Fitting an antibody to an XRE family transcriptional regulator

How can one binding surface suit both oily and charged neighbours? This site on an XRE family transcriptional regulator from Bacillota mixes leucine, valine and aromatic rings with amides and charged groups, across helices and loops. Covering nonpolar atoms is generally favorable, but taking water from polar ones has a cost.

The target sequence is: MKAEYKNLYEKFGLNVVYYRKRKKLTQLQLAELADIDRSHISAIELGNVGVSFDVIFKLCEVLDIKPKDLFDFRD

The starting antibody Fv is: VH: QVELVQSGAEVKKPGESLKISCKGSGYNFLYYYIGWVRQAPGKGLEWMGEIFPYPSDTEYSPSFQGQVTISADKSISTAYLQWSSLKASDTAMYYCARYIEFDEDTDYWGQGTLVTVSS VL: DIALTQPASVSGSPGQSITISCTGTSSDDVDFDDFSWYQQHPGKAPKLMIYEDSKRASGVSNRFSGSKSGNTASLTISGLQAEDEADYYCSSYVKEVNLWVFGGGTKLTVL

Computed backbone of the complex, before any changes:
Amino acid sequence: MKAEYKNLYEKFGLNVVYYRKRKKLTQLQLAELADIDRSHISAIELGNVGVSFDVIFKLCEVLDIKPKDLFDFRD
Amino acid sequence: QVELVQSGAEVKKPGESLKISCKGSGYNFLYYYIGWVRQAPGKGLEWMGEIFPYPSDTEYSPSFQGQVTISADKSISTAYLQWSSLKASDTAMYYCARYIEFDEDTDYWGQGTLVTVSS
Amino acid sequence: DIALTQPASVSGSPGQSITISCTGTSSDDVDFDDFSWYQQHPGKAPKLMIYEDSKRASGVSNRFSGSKSGNTASLTISGLQAEDEADYYCSSYVKEVNLWVFGGGTKLTVL
């Protein structure tokens, strides 16, 4: 993950937080449903790690959203 | 250090408007719900509603829907509770609270704002 | 309708254990999960004691314990002390209707 993109990773992470909380899921519950480590969910949400397409698609399945929703960066 | 600081006590007359505030500091304001809780004198706690500041998504208890407005200004990390026309029955202590998250082991509450509406 | 029911008051002597109950009821078949317990002394904001049914909040004595069976949560305070005298509120989230609910509160007297 390049430092120059940190702000974009943070905005992506905020969208994950928003849709997780809209489903009233804890980070642990999302991690279990997505078969991803709890700490990895936390790092994604905080914008501290890059995210593979496989993880993006799995998150979209669990959260019942489309990939475009995770990239809708609101200012 | 996480802190929620509420605006000062208010003494109002029926029919007046009011907006009280809850300023968060020491954390990323956009990542957390802020809830509002009412406590009438000598009574219990009542959940009024909540806001997720990004993208300013609100929920209200059915008991308070249409009675108050919950909002936030993310540029100053502040949530608001607002009445357009106060009633004597709005006399109460009002708390804001930041909800607990997965890895945390406590929530955080503001000190409360006492609103007195004289009849 | 949806409610959390607590006894209005409980009392105990110093050193005793007491239990405060909190029962969820509704006309619809909903689940009450993620029970929390709050302590409130006069003139103070509520303080979180127990969350996620049984986890103690930061800085809370192990004299406080929480449990859940079905839609009933219990707060047990062992080794009662004078400073435990306060109002106690349970809360729960009902996801079927996106509603946080508080119980009516229980006044604990230590005599």

All structures and binding effects here are computed, not measured, and may be mistaken. Residues are numbered sequentially along each chain, without an antibody numbering scheme. Each design is made from and compared with the baseline, the best design so far.

Q: What follows from heavy Y32R in CDR-H1?

A: The design is a much poorer predicted binder and is dropped. Heavy Y32 has no steady target contact, yet with arginine the antibody cannot be placed reliably. Contacts do not explain this, though the ring may support the loop's shape.

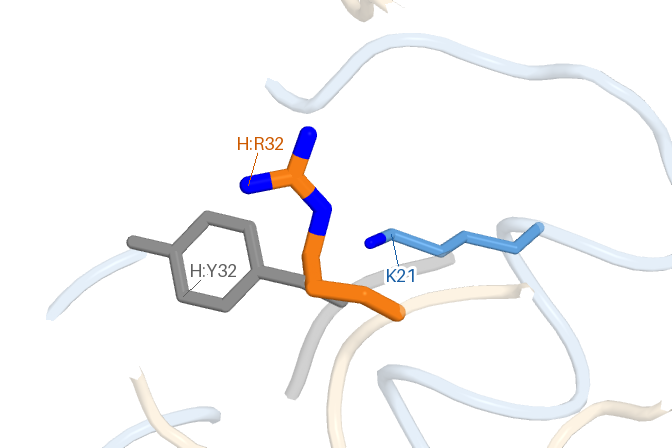
Heavy Y32R is shown with target K21, with the old side chain gray, the new one orange and the target blue. These views use one predicted model apiece and draw its polar contacts as dashes; the text goes by what most predictions agree on, which may be fewer bonds.

Q: How do heavy D57F in CDR-H2 and heavy D103N in CDR-H3 fare together?

A: They give a much poorer predicted binder, and the baseline stays. Heavy D57 rests against target Y18, while heavy D103 only grazes target Q27, R38 and S42. The variant has no dependable binding geometry. Losing negative charge near a lysine- and arginine-rich surface may matter, but neither replacement is isolated.

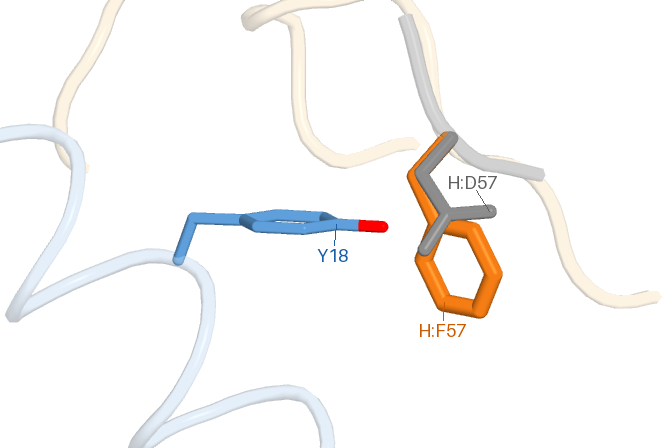
Heavy D57F is overlaid on the baseline pose beside target Y18.

Q: What about heavy Y33D in CDR-H1 with light Y93W in CDR-L3?

A: This is a comparable predicted binder, so neither replacement is kept. Heavy D33 preserves the tyrosine's packing against target K21 and adds a salt bridge to it. Light W93 loses the tyrosine's faint touch on target K24. The effects could cancel, or both could be small.

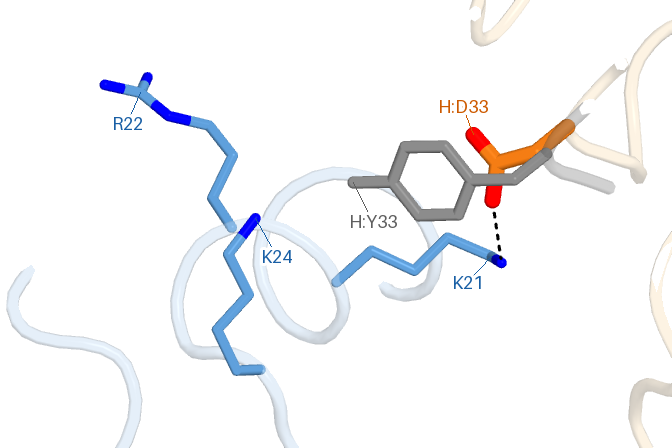
Heavy Y33D is shown with target K21, R22 and K24.

Q: What does heavy Y54M do in CDR-H2?

A: It makes a poorer predicted binder, and tyrosine stays. Heavy Y54 lies against target L14 and R74, and hydrogen bonds to target N15 and the R74 backbone. With methionine, the docking is uncertain. A flexible thioether probably cannot stand in for a flat ring bearing a hydrogen bond donor.

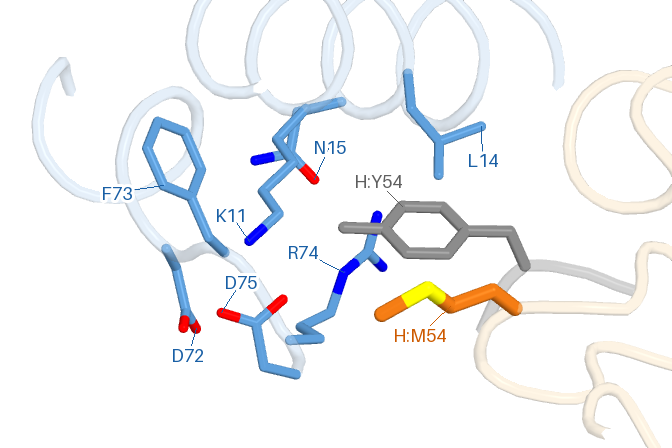
Heavy Y54M appears among target residues including L14, N15 and R74.

Q: How does heavy D57Y in CDR-H2 compare?

A: It is a poorer predicted binder and is set aside. The aspartate contacts target Y18, whereas the tyrosine variant yields no trustworthy arrangement. Together with the earlier pair containing heavy D57F, this suggests that a bulky ring suits the position less than a short acid.

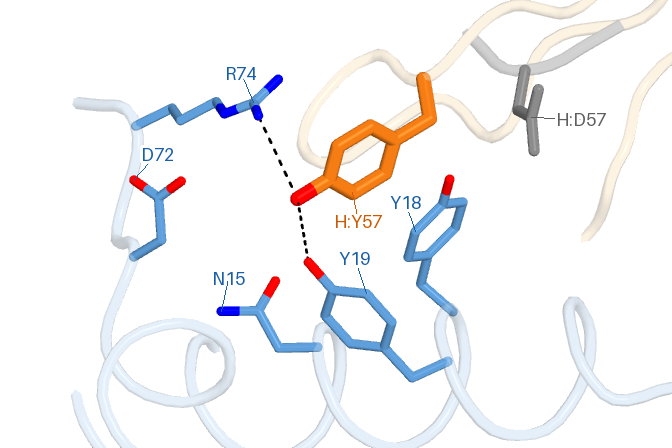
Heavy D57Y is shown with target N15, Y18, Y19, D72 and R74.

Q: What happens when heavy Y54M is paired with heavy F102H in CDR-H3?

A: The result is a much poorer predicted binder, leaving the baseline unchanged. Heavy Y54 normally engages target L14, N15 and R74, while heavy F102 just brushes target Q27 and R38. The variant cannot be positioned with confidence. Since heavy Y54M alone costs less, histidine seems to add harm here.

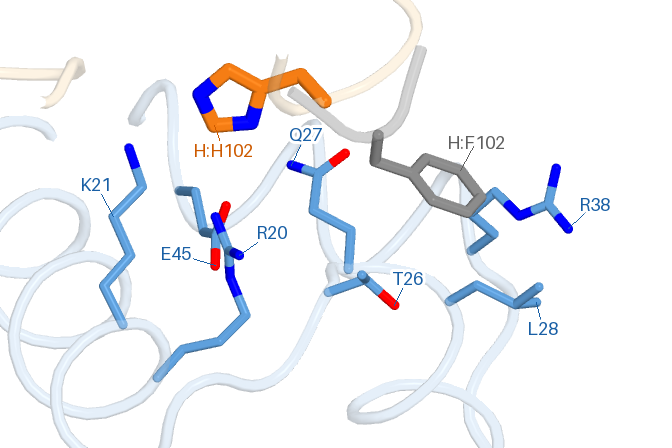
Heavy F102H is overlaid on the baseline pose near target residues including Q27 and R38.

Q: What is the effect of heavy P55N in CDR-H2?

A: The design is a better predicted binder and becomes the baseline. Asparagine keeps proline's contact with target Y18 and also reaches target R74. Heavy Y54 gains packing against target K11 but loses its hydrogen bond to target N15, and light K95 now meets target K24. Removing proline's backbone constraint may let the loop settle more favorably.

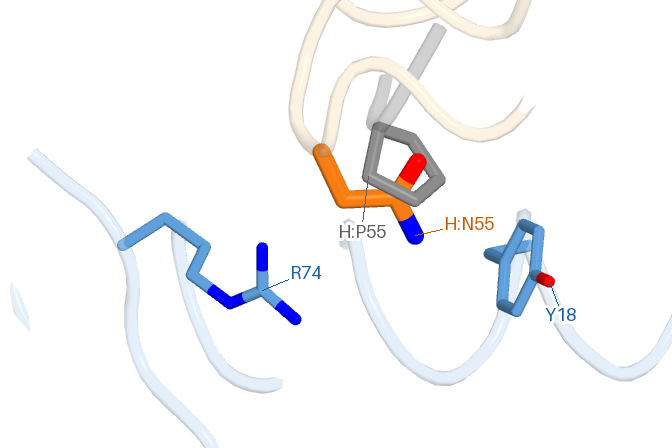
Heavy P55N is shown with target Y18 and R74.

Q: What comes of heavy L30M in CDR-H1 with heavy F52V in CDR-H2?

A: A much poorer predicted binder results, and both are dropped. Heavy L30 covers target L14, and heavy F52 covers target V17 and Y18, a largely nonpolar helical patch. No reliable complex emerges afterward. Valine may be too short or methionine too flexible, but their effects cannot be separated.

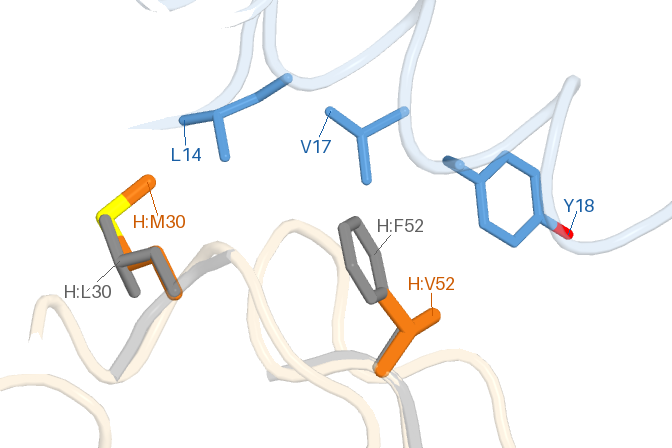
Heavy L30M and F52V are overlaid on the baseline pose with target L14, V17 and Y18.

Q: How does heavy Y33D fare alongside heavy F102H?

A: The pair makes a much poorer predicted binder and is discarded. In this baseline, heavy Y33 contacts target K21, and heavy F102 sits against target V17, Q27 and E45. The variant's placement is unresolved. Heavy Y33D is tolerated in an earlier combination, so suspicion falls on histidine, although the backgrounds differ.

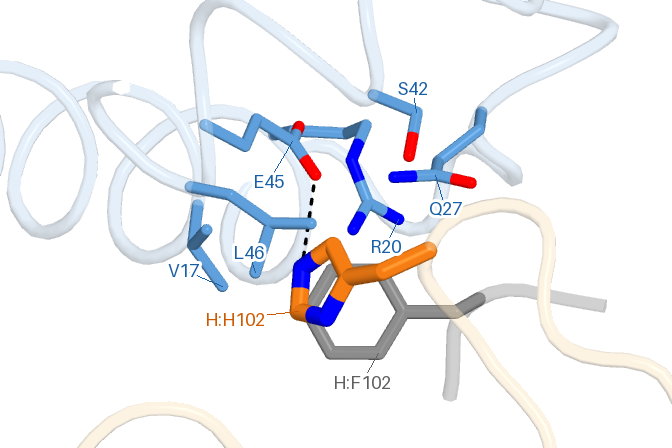
Heavy F102H appears among target residues including V17, Q27 and E45.

Q: What does heavy F102Y do?

A: It gives a poorer predicted binder, so phenylalanine stays. Tyrosine keeps the contact with target Q27 but loses those with target V17 and E45. A close approach of like charges between heavy E101 and target E45 also disappears, apparently without compensating. The added hydroxyl may prevent the ring from sitting as before.

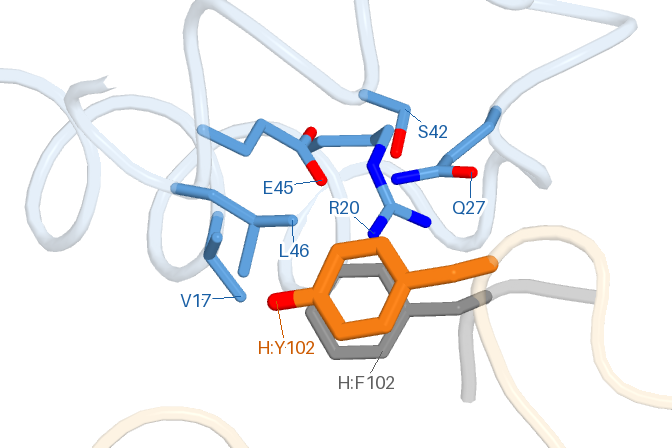
Heavy F102Y is shown with target V17, R20, Q27, S42, E45 and L46.

Q: And heavy F102L?

A: This is a similar predicted binder, and the baseline stands. Leucine lies against target L25 and T26 instead of V17, Q27 and E45. The backbone of heavy Y31 gains a hydrogen bond to target K21, while light K95 leaves target K24. The exchange seems roughly even, suggesting that a ring is not essential here.

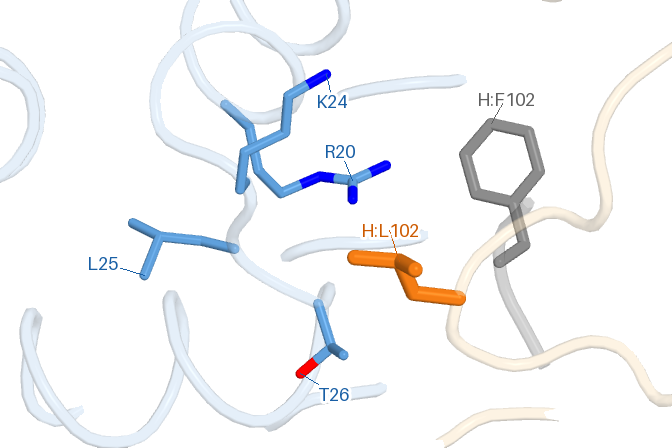
Heavy F102L is shown with target R20, K24, L25 and T26, with the baseline overlaid on the new pose.

Q: What follows from heavy Y31G in CDR-H1?

A: The design is a better predicted binder and is carried forward. Tyrosine's packing against target L14, V17, E45 and L46 goes, as does its hydrogen bond to the E45 backbone. Glycine instead hydrogen bonds through its own backbone to target K21.

Elsewhere, the heavy N55 backbone bonds to target R74, and heavy F102 reaches target T26. Heavy E101 loses its salt bridge with target R20 and its packing against target K21, but escapes the like charge of target E45. Removing the ring may allow a better overall fit.

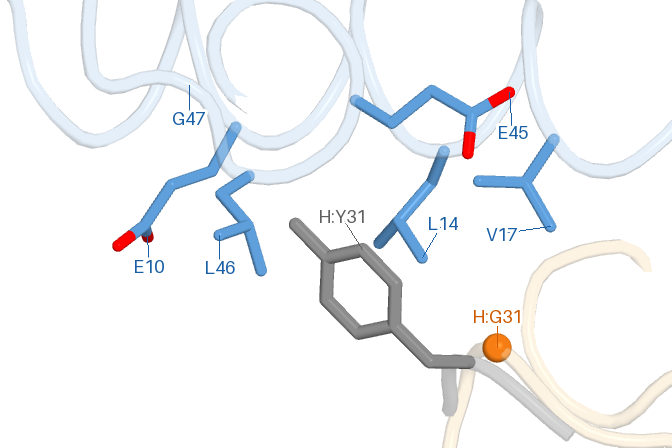
Heavy Y31G appears among target residues including L14, V17, E45 and L46.

Q: How does heavy Y54F compare?

A: It is about as good a predicted binder and is not adopted. Phenylalanine retains packing against target K11, L14 and R74 and adds target N15 and F73. Hydrogen bonds to target R74 from heavy positions 54 and 55 vanish, as does that from heavy K74 to the target D75 backbone. Broader packing plausibly offsets those losses.

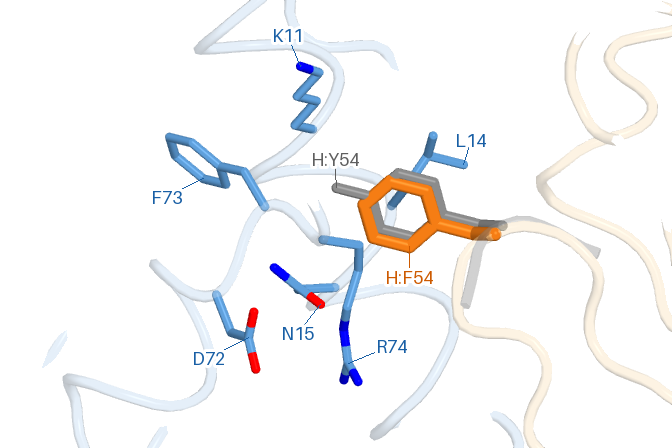
Heavy Y54F is shown with target K11, L14, N15, D72, F73 and R74.

Q: What is the effect of heavy G31R?

A: It produces a much poorer predicted binder, so glycine remains. Arginine keeps the backbone hydrogen bond to target K21, contacts target L14 and L46, and bonds to the target E45 backbone. Heavy D103 also gains a salt bridge with target R38. These gains do not explain the outcome. Confining a long, charged side chain beside leucines may cost more than it returns.

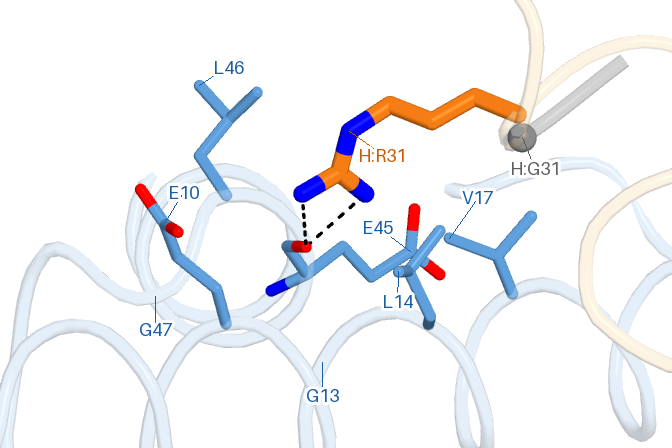
Heavy G31R appears among target residues including L14, E45 and L46.

Q: What does heavy Y33V do?

A: The design is a much poorer predicted binder and is dropped. Tyrosine lies against target K21, while valine leaves the binding geometry in doubt. A short, branched hydrocarbon probably offers the lysine neither tyrosine's broad face nor the charge pairing seen with aspartate.

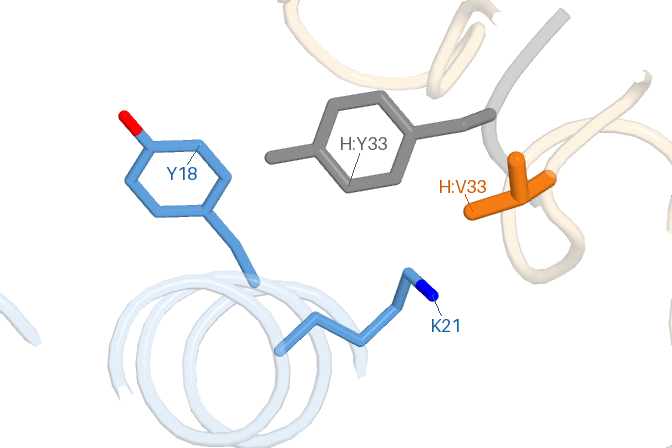
Heavy Y33V is shown with target Y18 and K21.

Q: How do heavy L30Y and heavy Y54A fare together?

A: They make a much poorer predicted binder, and neither is kept. Both original residues contact target L14, and heavy Y54 also engages target K11 and R74. The variant has no convincing placement. Alanine may leave a gap and the new tyrosine may crowd its neighbours, but either could dominate.

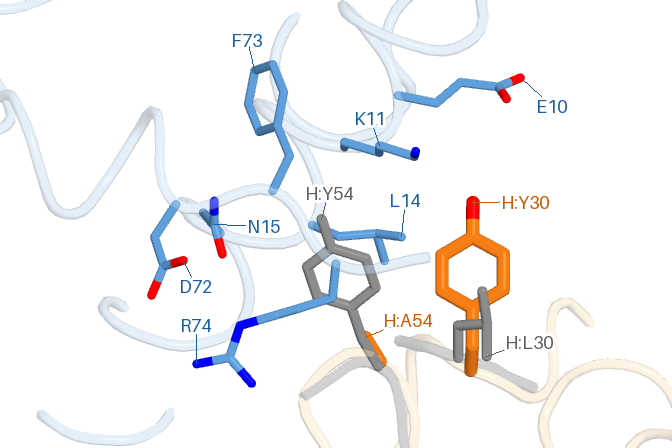
Heavy L30Y and Y54A are overlaid on the baseline pose near target residues including K11, L14 and R74.

Q: What comes of heavy Y54W with heavy F102D?

A: The pair gives a better predicted binder, which becomes the baseline. Tryptophan keeps contact with target K11, L14 and R74, adds target F73, and hydrogen bonds to target N15 instead of the R74 backbone. Aspartate stays against target T26 and trades packing against target Q27 for a hydrogen bond to its backbone.

The bonds from heavy N55 to target R74 and heavy K74 to target D75 are lost. A larger ring and a backbone-binding carboxylate are both plausible benefits, but neither can take the credit alone.

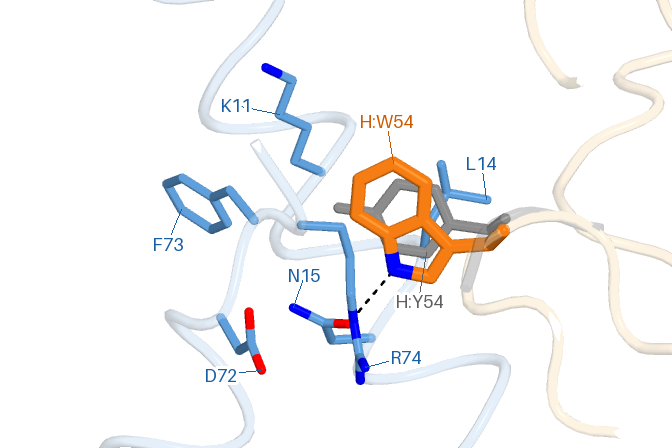
Heavy Y54W is shown with target K11, L14, N15, D72, F73 and R74.

Q: What happens with heavy W54E?

A: It is a much poorer predicted binder, so tryptophan stays. The indole spans target K11, L14, F73 and R74 and bonds to target N15, whereas the glutamate variant cannot be docked reliably. Nearby positive charges apparently cannot make up for the missing ring.

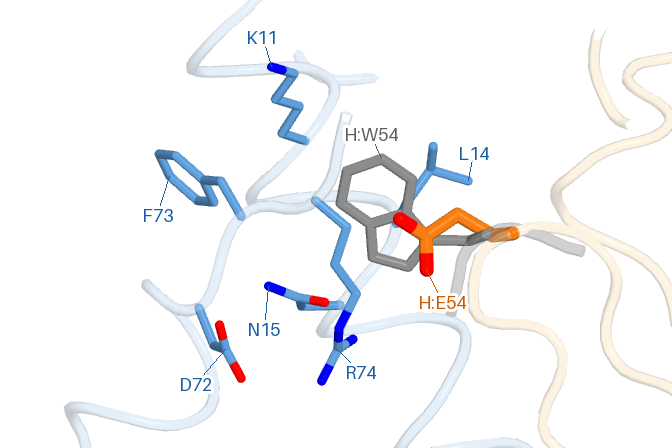
Heavy W54E is shown with target K11, L14, N15, D72, F73 and R74.

The best design overall carries heavy Y31G, Y54W, P55N and F102D. It is a much better predicted binder than the start, with a confidently modelled interface.

Its sequence is: VH: QVELVQSGAEVKKPGESLKISCKGSGYNFLGYYIGWVRQAPGKGLEWMGEIFPWNSDTEYSPSFQGQVTISADKSISTAYLQWSSLKASDTAMYYCARYIEDDEDTDYWGQGTLVTVSS VL: DIALTQPASVSGSPGQSITISCTGTSSDDVDFDDFSWYQQHPGKAPKLMIYEDSKRASGVSNRFSGSKSGNTASLTISGLQAEDEADYYCSSYVKEVNLWVFGGGTKLTVL

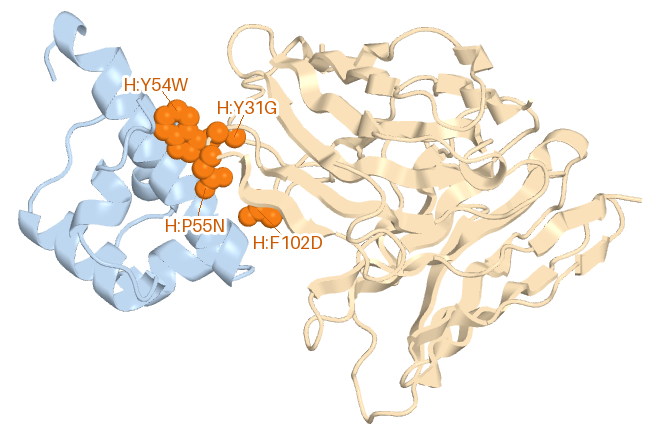
The whole final complex shows the target in pale blue and the binder in pale orange, with side chains that differ from the start as orange spheres.

The predictions favor nonpolar cover for target L14, V17 and Y18, supplied by heavy L30, heavy F52 and an aromatic ring at heavy 54, where tryptophan also reaches target K11, N15, F73 and R74. Beside these, they favor the short polar side chains of heavy N55 and D57 against target Y18. Target K21 is held by the heavy G31 backbone, the heavy Y33 side chain and a salt bridge from heavy E101, while light Y93 contacts and hydrogen bonds to target K24. Heavy 102 accepts phenylalanine or leucine, and, in company with heavy W54, an aspartate that bonds to the target Q27 backbone.

The same predictions argue against removing the ring at heavy 54, and against arginine at heavy 31 or 32, valine at heavy 33, and tyrosine at heavy 57 or 102. Histidine at heavy 102 and changes to heavy 30 and 52 also look unfavorable, though they are tested only in pairs. At heavy 31, they favor glycine over larger side chains that touch more of the target.